Scientist: Which surface of the target, a bacterial acyl dehydratase, does this 69-residue minibinder cover?

Target sequence: MTGATERAAPAAPVARAIADAAALRALVGGAQLCSAPVLVDQSRIDMFAEATGDRQWIHVDRERAHRESPFGGTIAHGFLTLSLIPALLTETVTIRQRMGVNYGLNRVRFTSPVPAGARVFARFQVADASDVEGGGVQVTWNVTLEVEGERKPACVAEFLTRHYF

Starting binder: SQLERSLREIGELLEQIERENGAELARAHAPIVGGFLAAQDTEEDAEEEAEEMVEALRRFLERARARRR

Computed backbone of the complex, before any changes:
Amino acid sequence: MTGATERAAPAAPVARAIADAAALRALVGGAQLCSAPVLVDQSRIDMFAEATGDRQWIHVDRERAHRESPFGGTIAHGFLTLSLIPALLTETVTIRQRMGVNYGLNRVRFTSPVPAGARVFARFQVADASDVEGGGVQVTWNVTLEVEGERKPACVAEFLTRHYF
Amino acid sequence: SQLERSLREIGELLEQIERENGAELARAHAPIVGGFLAAQDTEEDAEEEAEEMVEALRRFLERARARRR
Repeated sequence: MTGATERAAPAAPVARAIADAAALRALVGGAQLCSAPVLVDQSRIDMFAEATGDRQWIHVDRERAHRESPFGGTIAHGFLTLSLIPALLTETVTIRQRMGVNYGLNRVRFTSPVPAGARVFARFQVADASDVEGGGVQVTWNVTLEVEGERKPACVAEFLTRHYF
Repeated sequence: SQLERSLREIGELLEQIERENGAELARAHAPIVGGFLAAQDTEEDAEEEAEEMVEALRRFLERARARRR
């Protein structure tokens, strides 16, 4: 019975609790963290299109995308996929802090399509943690947003957060 | 190289799409495919993505041909 079950990838996230700045810095260069997936269905894509004004046919016109898209259906906006990072991080890492700030991004690449109906999850690794003014710690996260069942990431990003203890 | 072969095949597939489905559709496909190819950080990733784009365009042509029956 043993060895017949695939256990290479976690089925659900392991919430990581971070008590202080030293514990946060200890994550630098460590293991990747992995979020639970979120469903990116057409309803979510349509809401993002309305919120942003990006109504390009490949995202919102299901009949045309089925007929005319190289992918045979609609795909999520690259920016929708990117926008999932803060919520997925919060679900994956709980930090005991006075305040956390989504500070910004460095490089971002939209590396493969996200079909409507995909389940998207994120992998996080702390690449750097540096002191900043006011007693804060700035973290650089290497992030990949990935589609369940696909090997290639849909988005690769460097995400910057600041944490004040 | 494998990347050069895949890029050539993409061009050929876009020409086939143009011939069979019209220039406007081929022009819509080109930037979509090109955007994902340009987003890759390494030549190895670009090679892999190019192969996936070849498969997407081949599947598109198969679907388009099937609809004309």

Colleague: Its second and third helices and their connecting loop cover target residues 67 to 71, the stretch from R107 to P113, and R151 and K152. The patch mixes nonpolar rings with mostly positive charges. All structures and effects on binding here are computed by a predictive model, not measured.

Scientist: What do E48Y and R67E do?

Colleague: The modelled interface is about as good as before, so the start remains the baseline. Binder Y48 trades a salt bridge to target R151 for packing there and a hydrogen bond to the backbone of target A4. Binder E67 loses contact with target R67. Gains and losses may cancel.

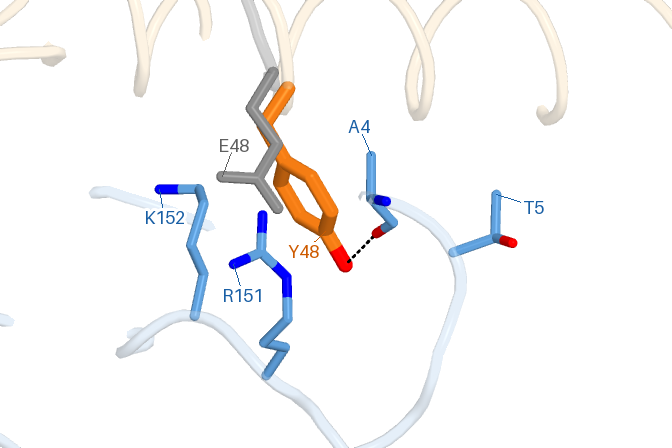
E48Y near target A4, R151 and K152, with the old side chain gray, the new one orange and target residues blue. In every panel, a dashed line is a polar contact in that particular model; the discussion ignores those that don't recur across predictions.

Scientist: And F36Y with E49M?

Colleague: This pair is predicted to stabilize the complex and becomes the baseline. In helix 2, Y36 keeps the ring's contacts with target F71, T111, S112 and P113 and adds F110. In helix 3, M49 reaches target S112 as well as K152, while binder E48 gains a salt bridge to that lysine. Fuller packing may explain the gain, but neither mutation is isolated.

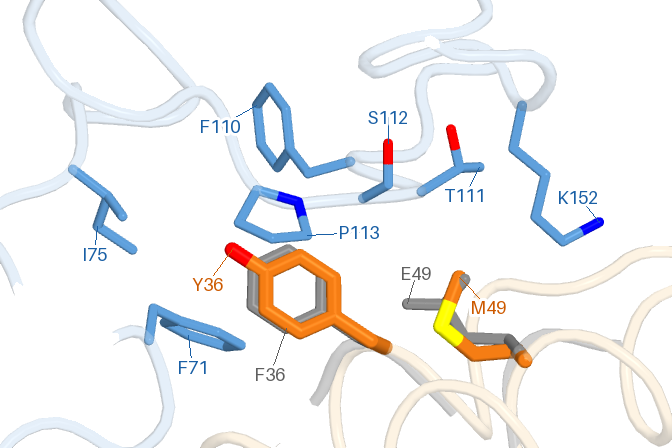
F36Y and E49M near target F71, F110, S112, P113 and K152.

Scientist: What about Q40Y and D41E in the binder's loop?

Colleague: They are predicted to impair binding severely. Y40 keeps the hydrogen bond to the backbone of target T111 and adds packing against T111 and K152. E41 still pairs with target R107 and R109. These contacts don't explain the loss.

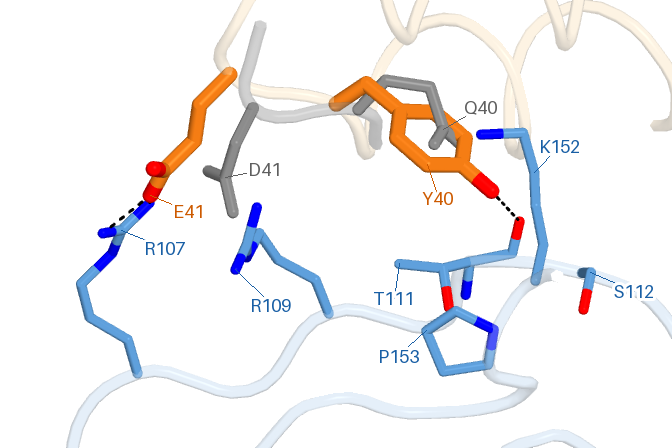
Q40Y and D41E near target R107, R109, T111 and K152.

Scientist: How does H29Y fare with the reversion Y36F?

Colleague: The modelled interface deteriorates sharply. Binder Y29 retains the hydrogen bond to the backbone of target E68, and F36 touches the same residues as the tyrosine did. The larger ring at 29 or the missing hydroxyl at 36 could matter, but the contacts show no clear cause.

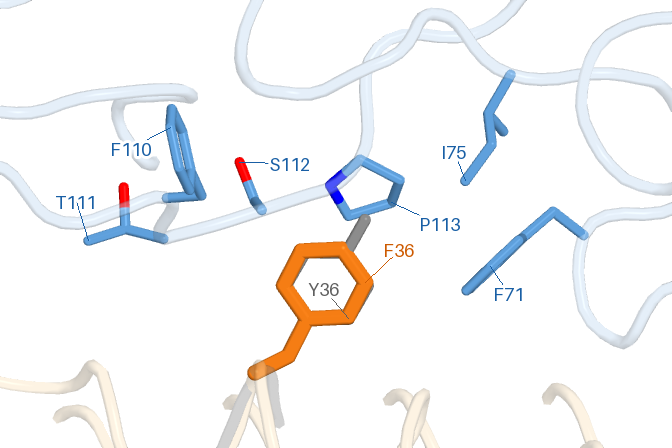
Y36F among target F71, F110, T111, S112 and P113.

Scientist: What happens with A28E and M49T?

Colleague: Predicted binding hardly changes. Binder E28 gains a hydrogen bond to target W57 and a salt bridge to R64. The shorter T49 only grazes target K152, and binder E48 loses its bridge to that lysine, possibly offsetting the gain.

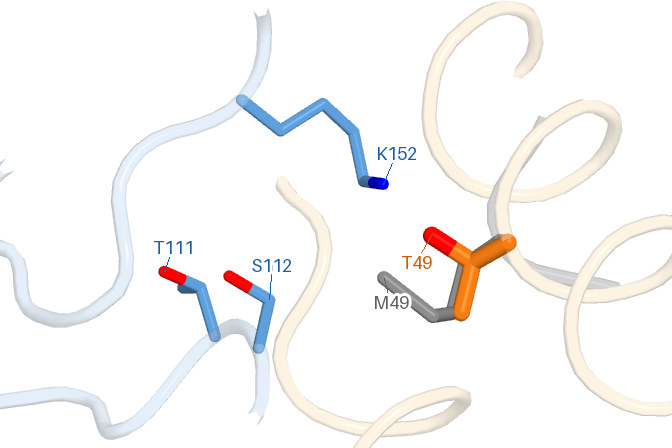
M49T beside target T111, S112 and K152.

Scientist: And E15R with D41E?

Colleague: The modelled interface holds level, and the baseline stays. Position 15, in helix 1, makes no lasting target contact either way. E41 bridges to target R107 but no longer to R109. Glutamate seems tolerated here, which points toward Q40Y as the trouble in the earlier loop variant.

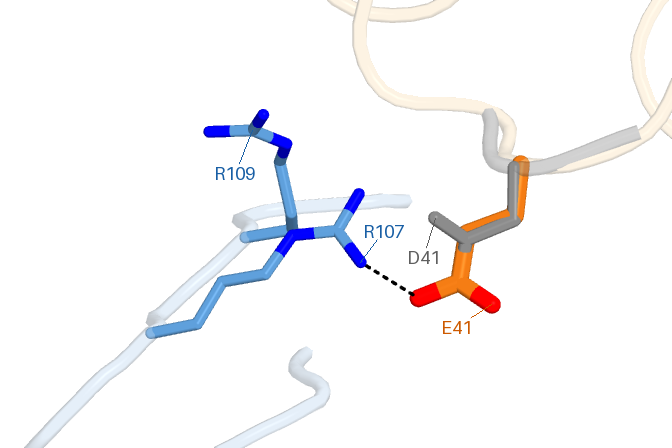
D41E beside target R107 and R109.

Scientist: What does Y36A do together with D41E?

Colleague: The pair is predicted to destabilize the complex greatly. The binder can no longer be placed reliably, so there are no new contacts to read. Alanine removes the ring that lay between target F71 and P113, the likely cause given that D41E was tolerated with E15R.

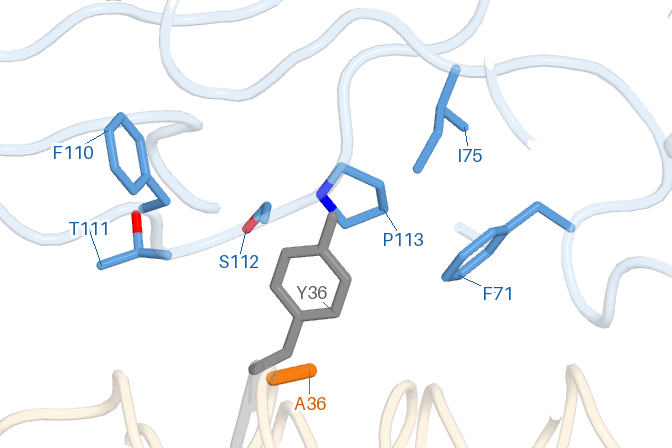
Y36A among target F71, F110, T111, S112 and P113.

Scientist: How about E48D and A56W, both in helix 3?

Colleague: The modelled interface deteriorates. The shorter D48 loses the salt bridges to target R151 and K152. W56 rests against target F71 and P113, where alanine only brushed P70, but binder M53 loses its contact with F71, and binder E52 ends up near the like charge of target E150. Lost reach, added bulk or both could be responsible.

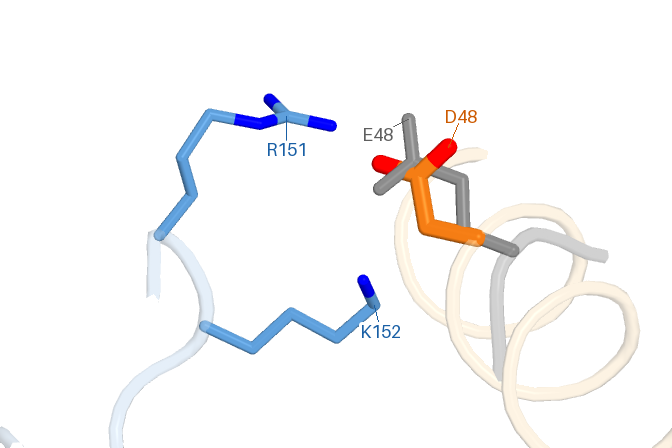
E48D beside target R151 and K152.

Scientist: What if D41E comes with P31A?

Colleague: That variant is predicted to improve binding, and both mutations join the baseline. E41 again pairs only with target R107, while neither residue at binder position 31 touches the target consistently. Since D41E brought no gain alongside E15R, P31A is the likelier contributor. Proline lacks the backbone hydrogen used in helical bonding, so alanine may steady helix 2.

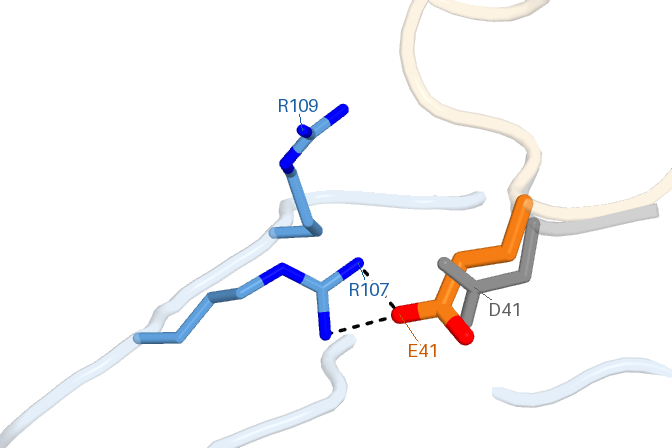
D41E near target R107 and R109.

Scientist: What comes of A28E with A56D?

Colleague: Predicted stability stays much the same. Binder E28 gains a salt bridge to target R64 but sits near the negative E68. Position 56 shifts its contact from target P70 to F71, while binder I32 and M53 lose contact with target I58 and F71, respectively. The changes may balance out.

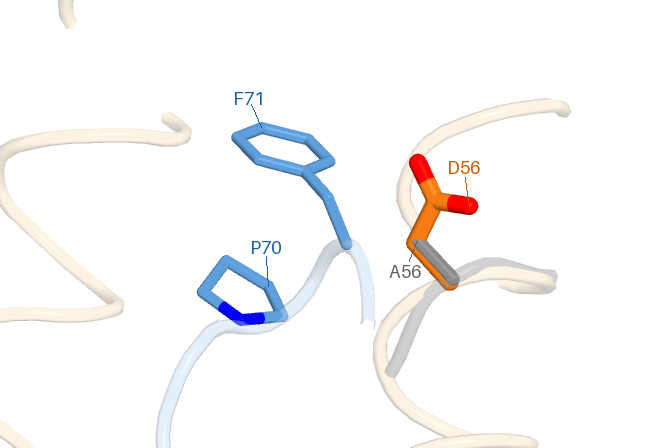
A56D beside target P70 and F71.

Scientist: And A56D with M49T?

Colleague: The modelled interface neither improves nor deteriorates appreciably. T49 gives up most of methionine's packing against target S112 and K152, while D56 touches target F71 as well as P70. Binder E52 replaces binder D45 in a salt bridge to K152, suggesting that nearby acids can stand in for one another.

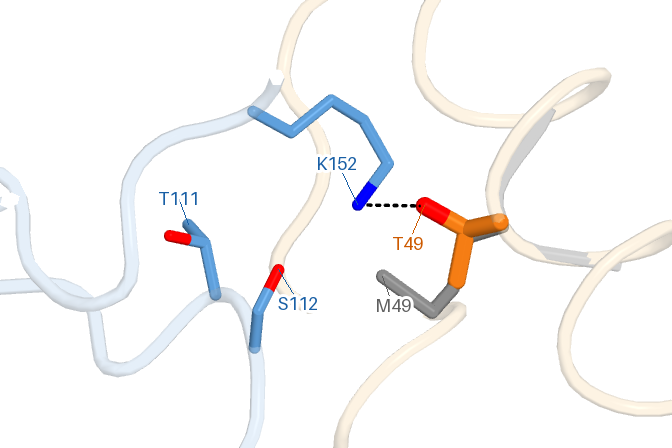
M49T near target T111, S112 and K152.

Scientist: How do A28E and E52D fare?

Colleague: They leave predicted binding about where it was. Binder E28 again meets both target R64 and E68, so attraction and repulsion may cancel. At 52, in helix 3, either acid only skims target K152.

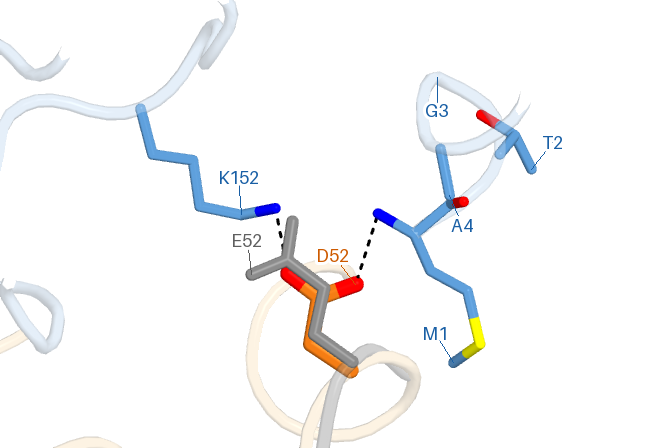
E52D near target K152 and residues M1 to A4.

Scientist: What about E52N with F60Y?

Colleague: This variant is predicted to impair binding. N52 loses a negative charge and a marginal contact with target K152, while Y60 lies against target E68 as phenylalanine did. Weaker attraction or an awkwardly placed hydroxyl might matter, but the contacts don't settle it.

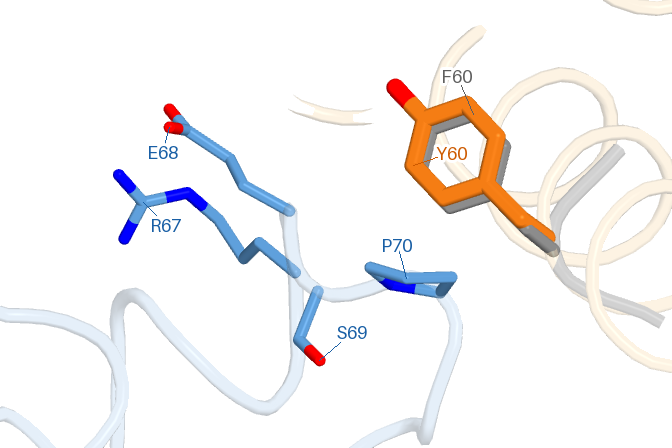
F60Y beside target R67, E68, S69 and P70.

Scientist: And E52D with E55A?

Colleague: The modelled interface is essentially unchanged in quality. D52 still grazes target K152, and binder position 55 has no lasting target contact before or after. Binder D45 loses its salt bridge to K152 at no evident cost.

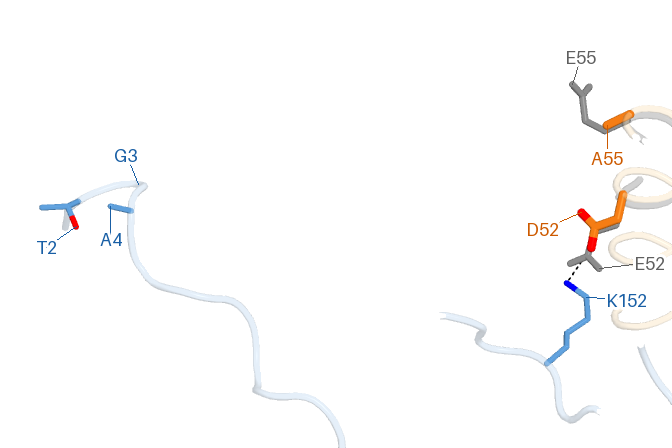
E52D and E55A with target T2, G3, A4 and K152.

Scientist: What if E52D is paired with R67A?

Colleague: Again, little changes in predicted binding. D52 stays at the margin of target K152. Near the binder's end, A67 loses the arginine's packing and hydrogen bond to target R67, while binder R63 gains a hydrogen bond to the backbone of target H66, perhaps compensating.

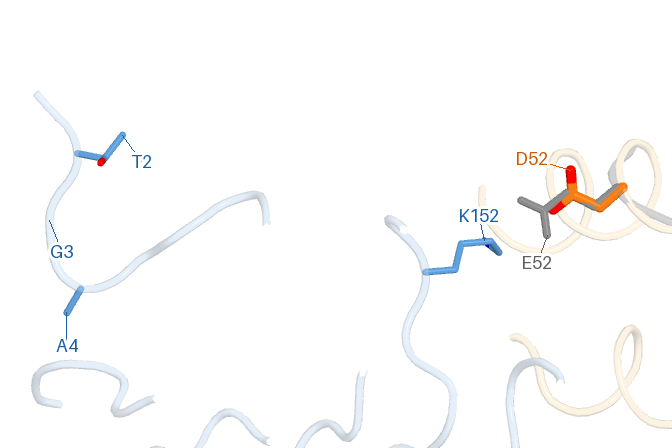
E52D near target T2, G3, A4 and K152.

Scientist: What do L25K and Y36N do in helix 2?

Colleague: They are predicted to destabilize the complex badly, and no trustworthy bound arrangement emerges. In the baseline, L25 leans on target E68 and Y36 covers target F71 and T111 to P113. A small polar asparagine probably can't replace that ring, echoing Y36A, though the lysine may contribute.

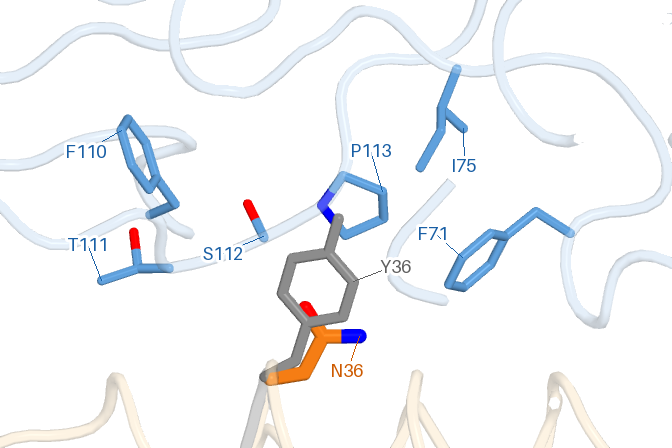
Y36N laid onto the baseline's pose, among target F71, T111, S112 and P113.

Scientist: How about two leucines, Y36L and M49L?

Colleague: The modelled interface deteriorates. L36 keeps target F71, S112 and P113 but loses T111, and L49 keeps target K152 but loses S112. Binder D45 gains a backbone hydrogen bond to K152. Leucine seems to preserve part of the nonpolar packing, and either mutation could account for the decline.

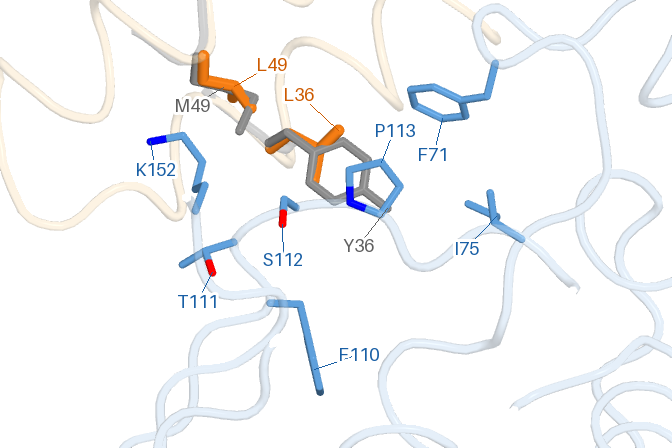
Y36L and M49L near target F71, T111, S112, P113 and K152.

Scientist: And Y36F with D45E?

Colleague: Predicted binding is on a par with the baseline. F36 keeps all the tyrosine's contacts, and E45, in helix 3, moves its salt bridge from target K152 to R109. The hydroxyl at 36 looks dispensable here, which casts suspicion on H29Y in the earlier variant containing Y36F.

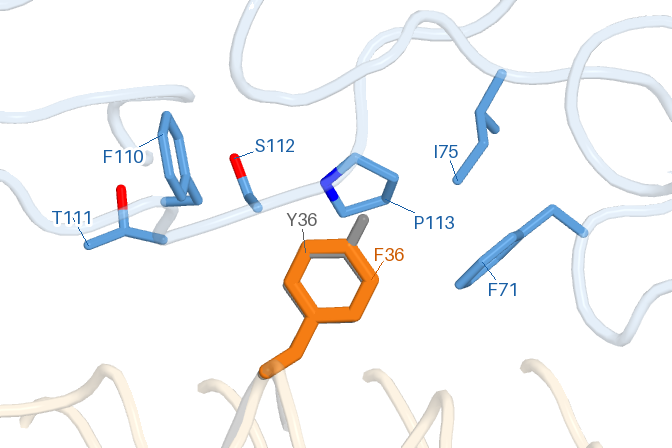
Y36F beside target F71, T111, S112 and P113.

Scientist: What happens with I32V and Y36S?

Colleague: The pair is predicted to impair binding drastically, leaving the binder's placement uncertain. In the baseline, I32 lies against target I58, P70 and F71, one helical turn from Y36. Shrinking both probably strips away much of the packing around F71.

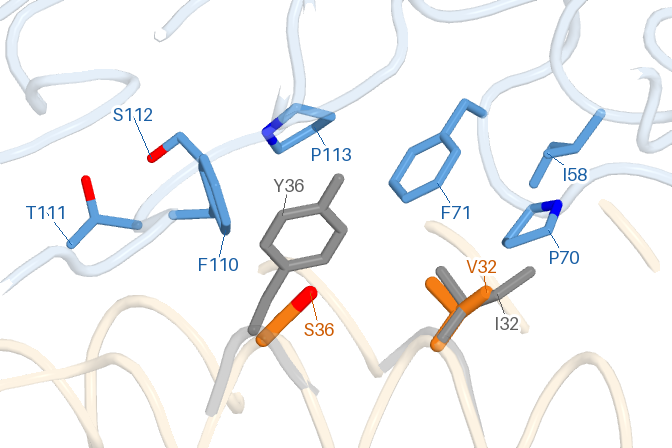
I32V and Y36S near target I58, P70, F71 and P113.

Scientist: Which design comes out best overall?

Colleague: The one carrying P31A, F36Y, D41E and E49M. It is predicted to bind far better than the start, and its interface is modelled with confidence.

Final binder: SQLERSLREIGELLEQIERENGAELARAHAAIVGGYLAAQETEEDAEEMAEEMVEALRRFLERARARRR

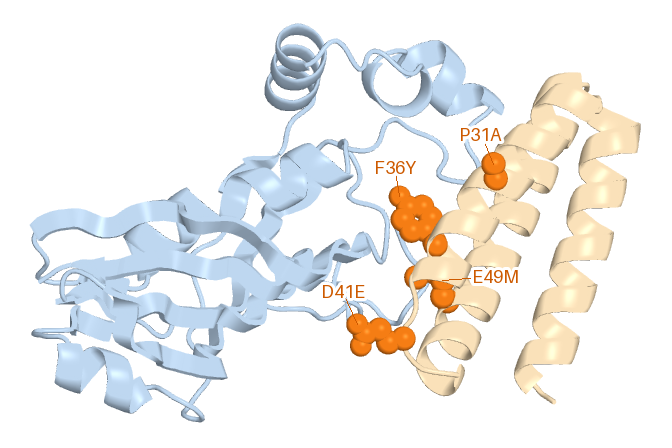
The final complex, with the target pale blue, the binder pale orange and the side chains that differ from the start as orange spheres.

Scientist: So what does this target want from a binder?

Colleague: The predictions favor an aromatic ring, tyrosine or phenylalanine, at binder position 36, against target F71 and T111 to P113. Nonpolar binder residues I32 and M53 flank F71, and M49 reaches target S112 and K152, although variants with threonine at 49 hold level. Helix 2 appears better served by alanine than proline at 31.

Around that core, they favor acids facing the target's positive charges: either acid at 41 for target R107, and glutamate at 48 to reach target R151 and K152. Binder H29 and Q40 supply hydrogen bonds to the target's backbone, while positions 15, 28, 55 and 67 seem tolerant of the changes tried.

Above all, they argue against small side chains at 36, since every variant with alanine, serine or asparagine there loses a reliable pose. Tyrosine at 29 or 40 also looks risky, as do the pairs E48D with A56W, E52N with F60Y, and Y36L with M49L, though none of these mutations appears alone.